The target is the putative Se/S carrier protein-like domain-containing protein from Treponema, and the binder is a nanobody. Residues are numbered sequentially along each chain.

Target sequence: MNNEYLITFHTHFQALTCMRILEKNGLVKNGSVVIKLIPVPREVSSSCGTAVRLNLKKDIVFDKNYFNEIERDEFFKLGEDGKYIPV

Starting binder, the first reference: QVQLQESGGGLVQAGGSLRLSCAASGSISSADALGWYRQAPGKQRELVAVIISGSTDYADSVKGRFTISRDNAKNTVYLQMDSLRPEDTAVYYCNAEYFGEEYRQYWGQGTQVTVSS

Computed backbone of the complex, before any changes:
């Protein structure tokens, strides 16, 4: 089961800021959500070449509303076919 | 543990140039982000330039005038500042960030840049 999400950004500053905020989150601190700065996958269009990948443990639900105060572009979920699907 | 030390600040006329250096006591090759920040009197510290994921980005106010770079062999980060303006006057700080099992960041003590009109 794939529980992976991708966040894209308009600038590298936004990506870094997002990482700083996420590092303080309890689910990230306890390892329930693993975050990483990665190059934007080739199939995903973005004005910034850096994205944040989130890998959530099976029972963790992605909450898009958590990111309302974090400047970013778009959210994607990695589908079972290996394609990123906007969510 | 990484210690950062900035140098290269000083007084310069508007339109002039300065090159800031940030020497690190440990390897910066594994840093996830390397950046320059500045703080003018009475203002909040702001991000000026950053190296992240092998790419560079800049605050809009310095694009085309400032260039961030690094030399991993010398454990040094640079900020080349051209076409300086009085509004660039600030204390400039070097920063290194590591995102991994434990978040870590390190700051230098700062170097003063003063641009006279």
């Amino acid at each position: 089961m794939n529980n992976e999400y991708l966040i894209t950004f308009h600038t590298h500053f936004q990506a870094l800021t997002c990482m700083r905020i996420l590092e303080k989150n309890g689910l990230v601190k306890n390892g329930s959500v693993v975050i990483k700065l990665i190059p934007v996958p080739r199939e995903v269009s973005s004005s910034c070449g850096t994205a944040v990948r989130l890998n959530l443990k099976k029972d963790i639900v992605f909450d898009k509303n958590y990111f309302n105060e974090i400047e970013r572009d778009e959210f994607f979920k990695l589908g079972e076919d290996g394609k990123y699907i906007p969510v | 543990q990484v210690q950062l030390q900035e140098s290269g600040g000083g007084l310069v006329q508007a339109g002039g140039s300065l090159r800031l250096s940030c020497a690190a006591s440990g390897s910066i090759s594994s840093a996830d982000a390397l950046g320059w920040y500045r703080q003018a009197p009475g203002k909040q510290r702001e991000l000026v330039a950053v190296i992240i994921s092998g790419s560079t980005d800049y605050a809009d106010s310095v694009k085309g005038r400032f260039t961030i770079s690094r030399d991993n062999a010398k454990n040094t980060v640079y900020l080349q500042m051209d076409s300086l303006r009085p509004e660039d006057t600030a204390v400039y700080y070097c920063n290194a960030e590591y995102f991994g099992e434990e978040y870590r960041q390190y700051w230098g003590q700062g170097t003063q840049v003063t641009v006279s009109s």

Every structure and binding effect described here was computed, not measured in a laboratory.

## Mutant 1: A33E and A59I

From what the model says, A33E together with A59I likely diminished binding. In the reference, the binder's Ala33, in CDR1, packed against the target's Leu16, while Ala59, in CDR2, only grazed Phe13. With both edits in place, the model could not settle on a reliable pose. One plausible reason is that Glu33 put a charge beside a greasy leucine. The reference stayed as it was.

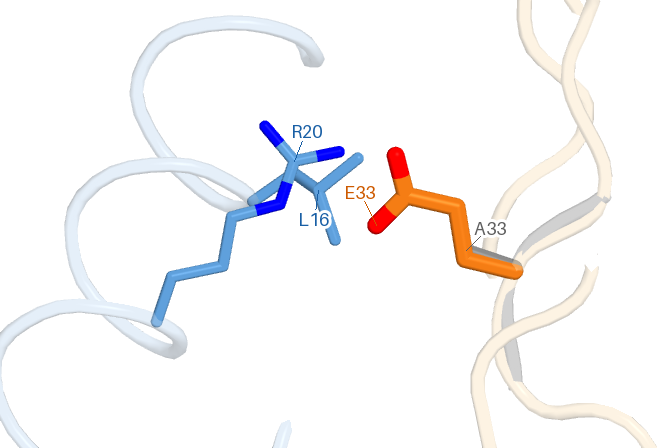
A33E beside the target's Leu16 and Arg20, with the old side chain in gray, the new one in orange and the target's residues in blue, laid onto the earlier pose. These views use one predicted model apiece and draw its polar contacts as dashes; the text counts only contacts that most of the models share.

## Mutant 2: D57W and Y103V

It seems that the D57W, Y103V variant was predicted to bind the target less strongly than the reference. Asp57, in CDR2, had hydrogen-bonded to the backbone of the target's His12 and packed on His12 and Phe13. Tyr103, in CDR3, had rested on Glu23. No trustworthy placement emerged for the variant. Trp57 lacks the acid group that Asp57 offered, which may have cost that hydrogen bond. The reference did not change.

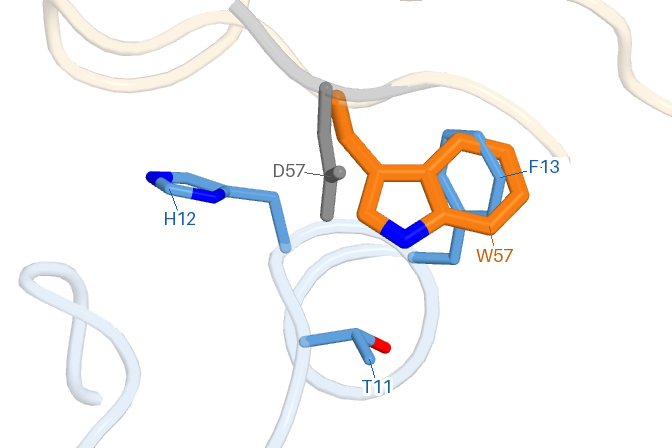
D57W near the target's Thr11, His12 and Phe13, laid onto the earlier pose.

## Mutant 3: F99D and Y103W

For the F99D, Y103W variant, the predicted strength of binding shrank. Phe99, in CDR3, had been a broad hydrophobic contact, touching the target's Leu16, Met19, Arg20, Glu23 and Leu37. Tyr103 again started out against Glu23. The variant's pose was too uncertain to read new contacts from. Asp99 is small and charged, so it probably suited the leucines and methionine poorly. The effect of Trp103 cannot be separated out, and the reference was kept.

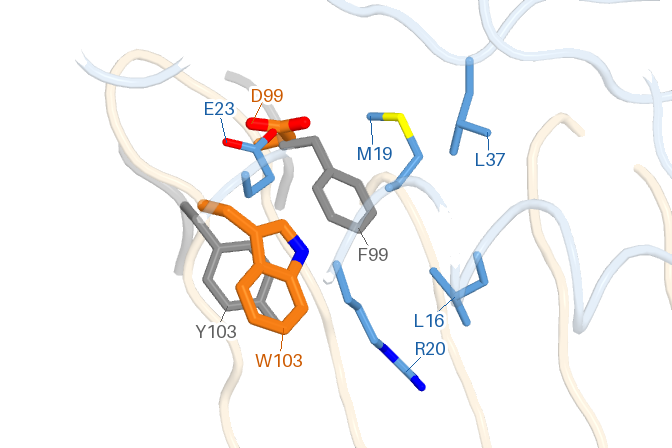
F99D and Y103W near the target's Leu16, Met19, Arg20, Glu23 and Leu37, laid onto the earlier pose.

## Mutant 4: V50Q and Y103L

Due to V50Q and Y103L, the interaction was predicted to be undermined. Val50, in CDR2, had packed on the target's Phe13, and Tyr103 on Glu23. Neither replacement could be placed with confidence. Gln50 is polar where the reference had a hydrophobic contact with an aromatic ring, a likely mismatch, though Leu103 may have contributed too. The reference carried on unchanged.

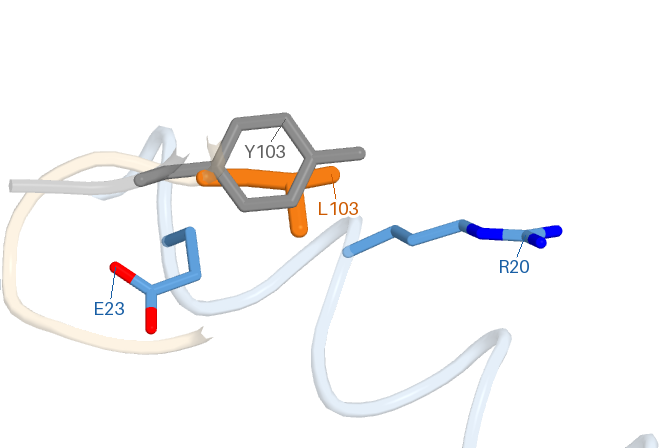
Y103L near the target's Arg20 and Glu23, laid onto the earlier pose.

## Mutant 5: I52V, S55L and D57E

When I52V, S55L and D57E were applied, contact with the target was predicted to strengthen. All three sit in CDR2. Val52 kept the contacts Ile52 had made with His12 and Leu16 but gave up Leu37. Leu55 held on to His12, as Ser55 had, and added Gly49. Glu57 kept packing on His12 and Phe13, and now hydrogen-bonded to the backbone of both, where Asp57 had reached only His12. The binder's Tyr37 also gained packing on Phe13.

Glutamate is one carbon longer than aspartate, which may have helped it reach the second bond. The three edits were not tested apart. This mutant became the new reference.

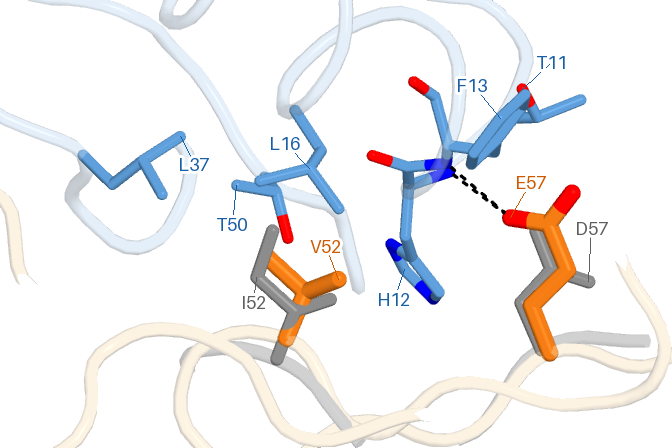
D57E and I52V near the target's Thr11, His12, Phe13, Leu16, Leu37 and Thr50.

## Mutant 6: A33P, V52W and L55W

Carrying A33P, V52W and L55W, the binder was probably a much weaker one than the reference, by the model's estimate. Ala33 had packed on the target's Leu16, Val52 on His12 and Leu16, and Leu55 on His12 and Gly49. None of these contacts could be traced in a dependable pose afterward. Two tryptophans may simply have been too bulky for the space these smaller residues occupied. The reference stood.

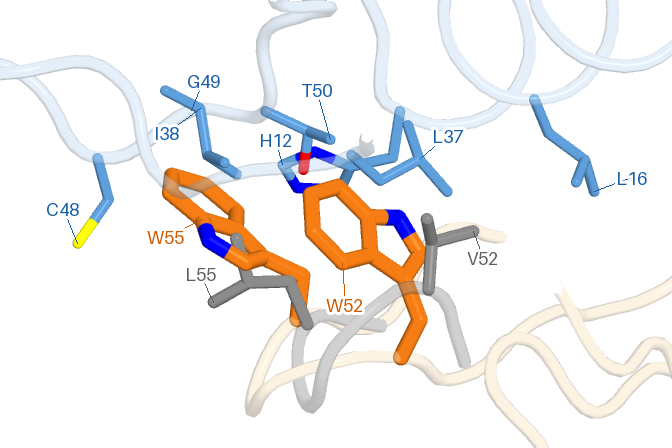
V52W and L55W near the target's His12, Leu16, Leu37, Ile38, Cys48, Gly49 and Thr50, laid onto the earlier pose.

## Mutant 7: E97I, F99Y and Y103N

From what the model says, E97I, F99Y and Y103N together likely diminished binding by a wide margin. All three are in CDR3. Glu97 had formed a salt bridge with the target's Arg20, Phe99 had packed on Leu16, Met19, Glu23 and Leu37, and Tyr103 on Glu23. The variant gave no reliable pose. Ile97 cannot form a salt bridge, but the contacts do not show whether that, or one of the other edits, mattered most. The reference was retained.

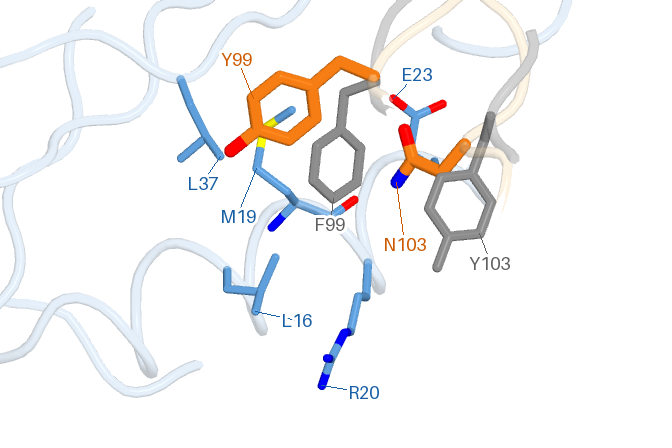
F99Y and Y103N near the target's Leu16, Met19, Arg20, Glu23 and Leu37, laid onto the earlier pose.

## Mutant 8: A33I and E97Y

It seems that the A33I, E97Y variant was predicted to bind the target more strongly than the reference. Ile33 still packed on the target's Leu16. Tyr97 gave up Glu97's salt bridge with Arg20, and instead packed on Leu37 and hydrogen-bonded to its backbone.

The whole pose shifted as well. Tyr37 moved from Phe13 to Arg20, Leu47 and Val50 gained Leu16, Val52 lost Leu16, and Leu55 lost His12. Tyrosine offers both an aromatic ring and a polar hydroxyl, which probably suited Leu37, though the edits were not separated. This mutant became the new reference.

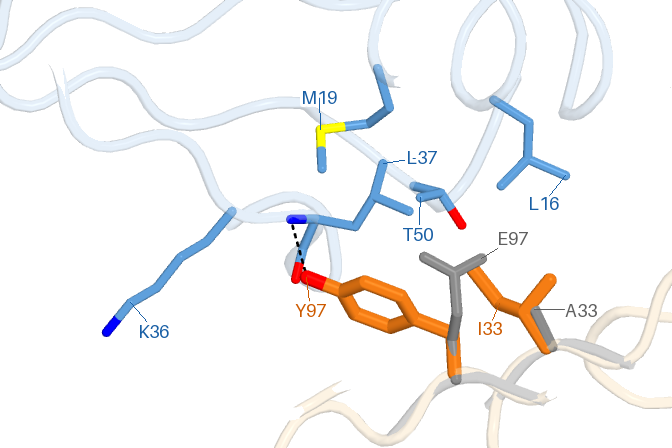
E97Y and A33I near the target's Leu16, Met19, Lys36, Leu37 and Thr50, with the old binder laid onto the new pose.

## Mutant 9: Y97R and F99Y

For the Y97R, F99Y variant, the predicted strength of binding shrank sharply. In the shifted reference, Tyr97 used Leu37 for both packing and a backbone hydrogen bond, and Phe99 packed on the target's Leu37, Ile38 and Pro39. The model lost confidence in the pose once both were changed. Arg97 replaced an aromatic ring with a charged chain beside a leucine, a probable drawback. The reference remained in place.

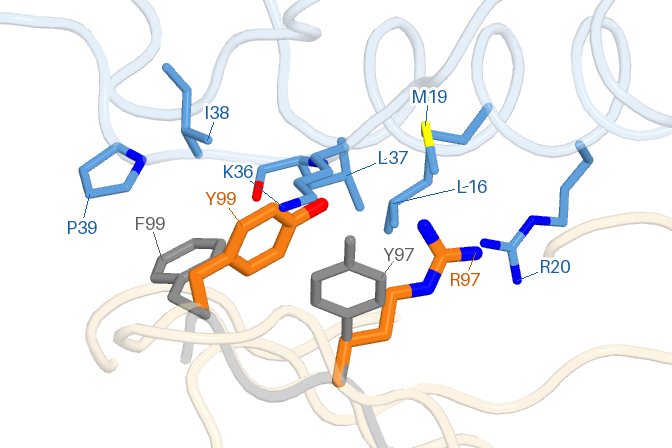
F99Y and Y97R near the target's Leu16, Met19, Arg20, Lys36, Leu37, Ile38 and Pro39, laid onto the earlier pose.

## Mutant 10: Y97E and F99Y

Due to Y97E and F99Y, the interaction was predicted to be badly undermined. The contacts at stake were the same: Tyr97 on the target's Leu37, and Phe99 on Leu37, Ile38 and Pro39. Again, no firm pose came out. Glu97 has no aromatic ring and brings a negative charge to Leu37, which likely counted against it. Tyr99 was present too, so its share is unknown. The reference was not replaced.

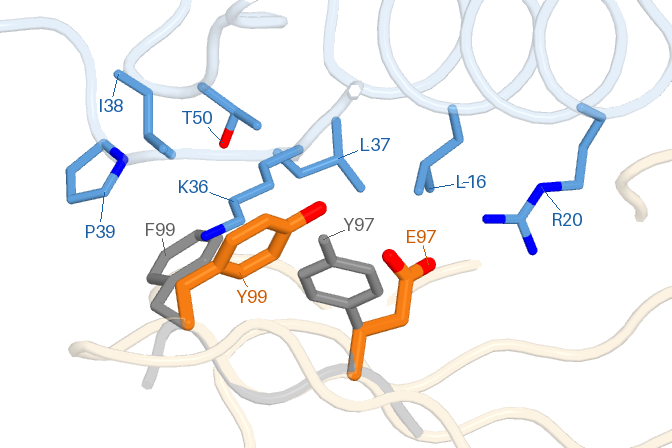
F99Y and Y97E near the target's Leu16, Arg20, Lys36, Leu37, Ile38, Pro39 and Thr50, laid onto the earlier pose.

## Mutant 11: L55S and R104E

When L55S and R104E were applied, contact with the target was predicted to strengthen greatly. Position 55 had no steady contact in the reference, and Ser55 made none either. Arg104, in CDR3, had also been idle, but Glu104 packed on the target's Lys36 and formed a salt bridge with it. A hydrogen bond from Glu57 to His12 dropped out in this comparison.

Opposite charges meeting at Lys36 are the likeliest source of the gain, though L55S came along with the change. This mutant became the new reference.

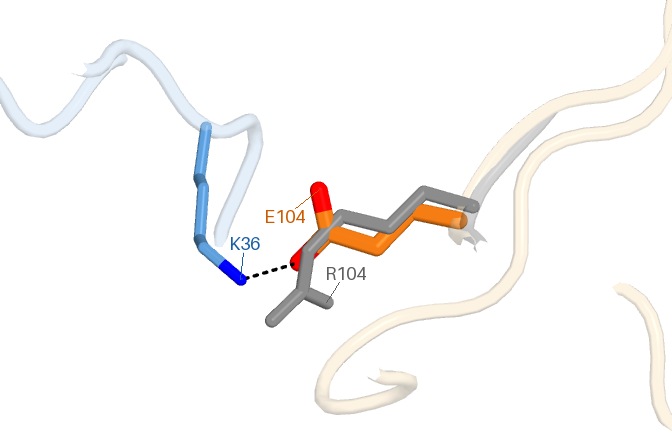
R104E near the target's Lys36.

## Mutant 12: E57H and Q105S

Carrying E57H and Q105S, the binder was probably far weaker than the reference, according to the prediction. In the model of the reference used here, Glu57 hydrogen-bonded to the backbone of the target's His12 and Phe13 and packed on His12. Gln105, in CDR3, hydrogen-bonded to Arg20 and Glu23. The variant's pose could not be trusted. Ser105 is shorter than glutamine and may not have reached both partners, while His57 lacked the acid group. The reference held.

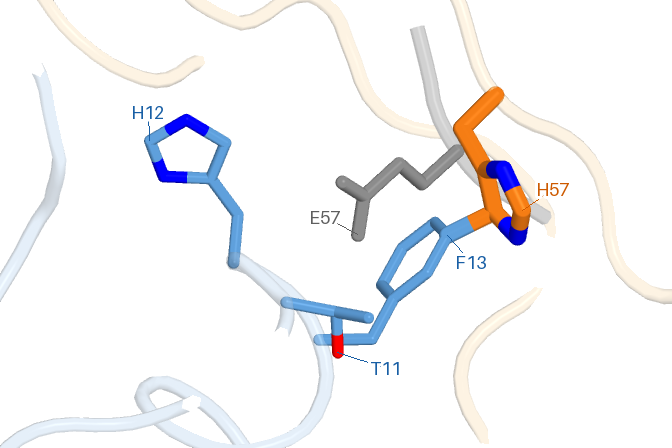
E57H near the target's Thr11, His12 and Phe13.

## Mutant 13: Y58F and E101Y

From what the model says, Y58F with E101Y likely had no real effect on binding. Tyr58, in CDR2, only skimmed the target's Phe13, and Phe58 did the same. Glu101, in CDR3, had made slight contact with Lys36, and Tyr101 made none that lasted. With so little contact at either position, there was probably little to lose. The reference was left alone.

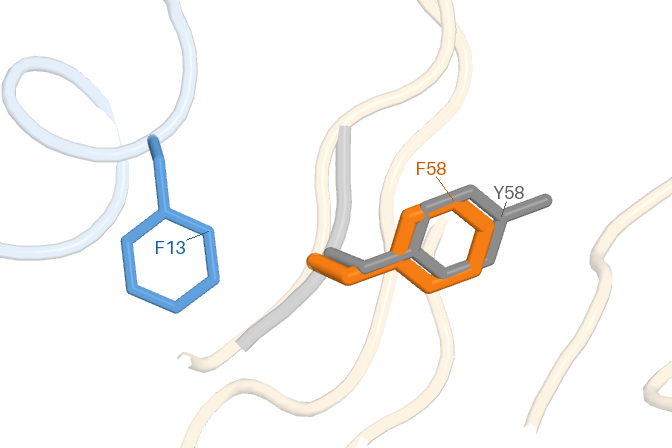
Y58F near the target's Phe13.

## Mutant 14: E57D and Y97R

It seems that the E57D, Y97R variant was predicted to bind the target far less strongly than the reference. This time the new contacts could be read. Asp57 kept the hydrogen bonds to the backbone of His12 and Phe13, but packed on Phe13 rather than His12. Tyr97 had packed on Met19 and Leu37 and hydrogen-bonded to Leu37's backbone; Arg97 packed on Leu16 and formed a salt bridge with Glu23.

Gly100 gained a backbone-to-backbone hydrogen bond with Leu37, but Glu104 lost its salt bridge with Lys36 and Gln105 its bond to Arg20. The new charge pair probably did not make up for those losses. The reference stayed.

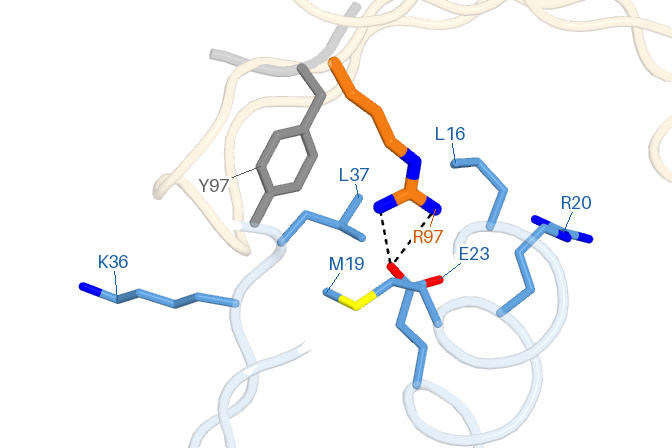
Y97R near the target's Leu16, Met19, Arg20, Glu23, Lys36 and Leu37.

## Mutant 15: V50I, E57K and Y97K

For the V50I, E57K, Y97K variant, the predicted strength of binding shrank heavily. Val50 had packed on the target's Leu16, Glu57 had bonded to the backbone of His12 and Phe13, and Tyr97 had held Met19 and Leu37. The result was no dependable pose. Lys57 reversed the charge at a position where an acid had been making hydrogen bonds, a likely problem, but the three edits cannot be untangled. The reference was unchanged.

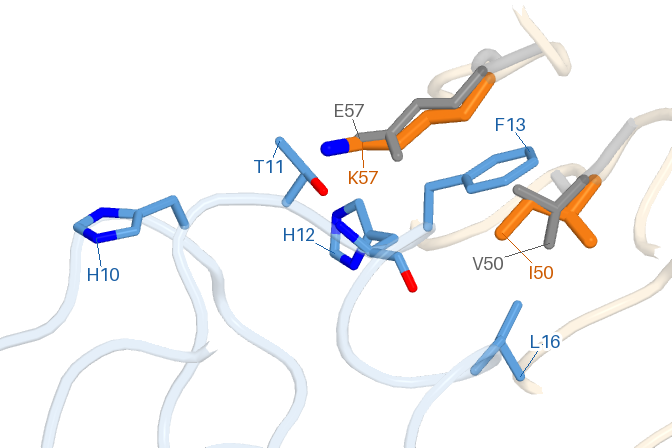
E57K and V50I near the target's His10, Thr11, His12, Phe13 and Leu16, laid onto the earlier pose.

## Mutant 16: E57S and A59I

Due to E57S and A59I, the interaction was predicted to be severely undermined. Glu57 had its usual bonds to the backbone of the target's His12 and Phe13, and Ala59 now packed properly on Phe13. Neither new residue could be placed with confidence. Ser57 is shorter than glutamate and carries no charge, so it may have failed to replace those bonds. Ile59's added bulk remains a second suspect. The reference was kept.

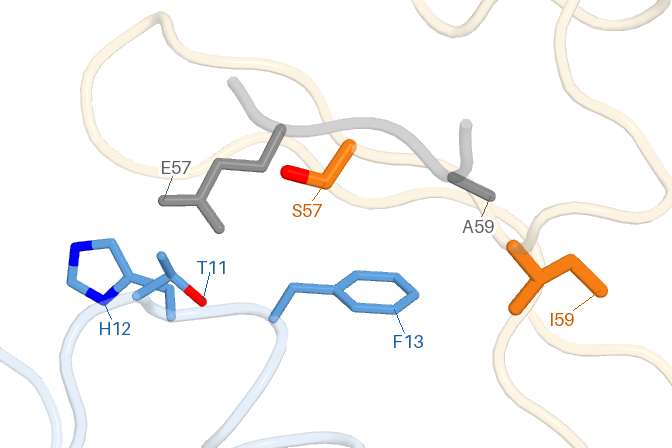
E57S and A59I near the target's Thr11, His12 and Phe13.

## Mutant 17: V52L and Y97F

When V52L and Y97F were applied, contact with the target was predicted to weaken greatly. Val52 had packed on the target's His12, and Tyr97 on Met19 and Leu37, with its hydrogen bond to Leu37's backbone. The variant yielded no clear pose. Phe97 keeps the aromatic ring but lacks the hydroxyl, so it could not make that side-chain bond, a likely part of the loss. Leu52 may have added to it. The reference stood firm.

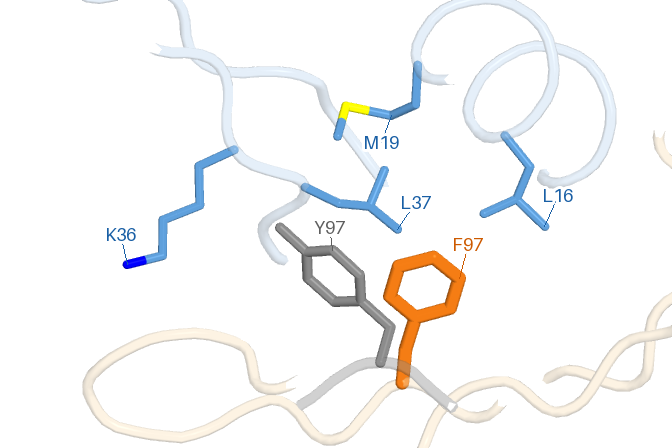
Y97F near the target's Leu16, Met19, Lys36 and Leu37.

## Mutant 18: E57W and E101W

Carrying E57W and E101W, the binder was probably a far weaker one than the reference, the model suggested. Glu57 had supplied the hydrogen bonds to the backbone of the target's His12 and Phe13, while Glu101 barely met Lys36. The pose was again unreliable. Trp57 is large and has no acid group, which probably made it a poor substitute. The reference was carried through.

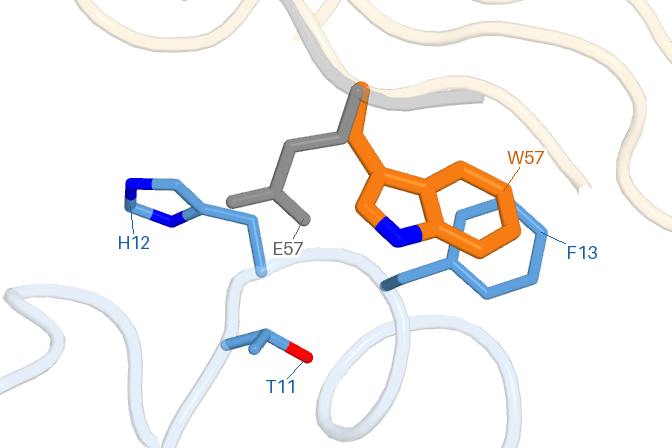
E57W near the target's Thr11, His12 and Phe13, laid onto the earlier pose.

## The best design and what this target wants

The best design was mutant 11, predicted to bind far more strongly than the starting binder. It differs from the start by A33I, I52V, D57E, E97Y and R104E; position 55 went to leucine and came back to serine.

Final binder: QVQLQESGGGLVQAGGSLRLSCAASGSISSADILGWYRQAPGKQRELVAVIVSGSTEYADSVKGRFTISRDNAKNTVYLQMDSLRPEDTAVYYCNAYYFGEEYEQYWGQGTQVTVSS

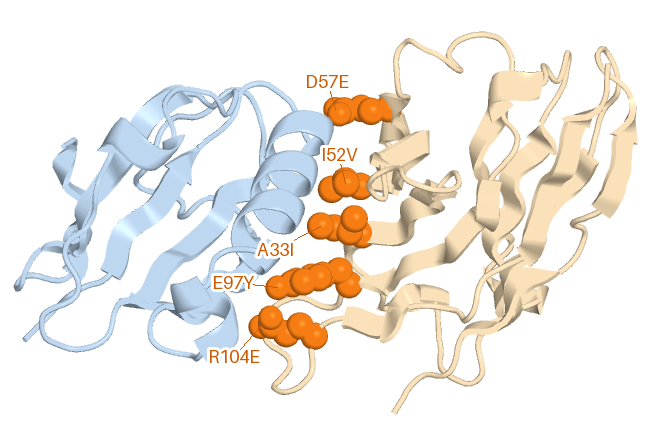
The whole final complex, with the target in pale blue, the binder in pale orange and the side chains that differ from the start as orange spheres.

The predictions favor a binder that pairs hydrophobic contacts with a few well-placed polar ones. Position 57 wants an acid, with glutamate in the best design, to hydrogen-bond to the backbone of the target's His12 and Phe13. Histidine, lysine, serine and tryptophan all appeared in losing variants. Aspartate kept those bonds, so its loss alongside Y97R cannot be pinned on it.

Position 97 favors tyrosine, whose ring packs on Met19 and Leu37 and whose side chain bonds to Leu37's backbone. Arginine, lysine, glutamate and phenylalanine all lost in that pose, always with other edits. Position 99 favors phenylalanine against Leu37, Ile38 and Pro39; aspartate and tyrosine fared poorly, also in company.

Position 104 favors glutamate, to pair with the target's Lys36. Gln105, which bonds to Arg20 and Glu23, looks worth keeping.

Around Phe13, Leu16 and His12, modest hydrophobic residues did best: isoleucine at 33, valine at 50 and 52, alanine at 59. Charge or proline at 33, a polar residue at 50 and tryptophan at 52 are best avoided, though none was tested alone. Positions 58 and 101 seem more forgiving, at least for Y58F and E101Y.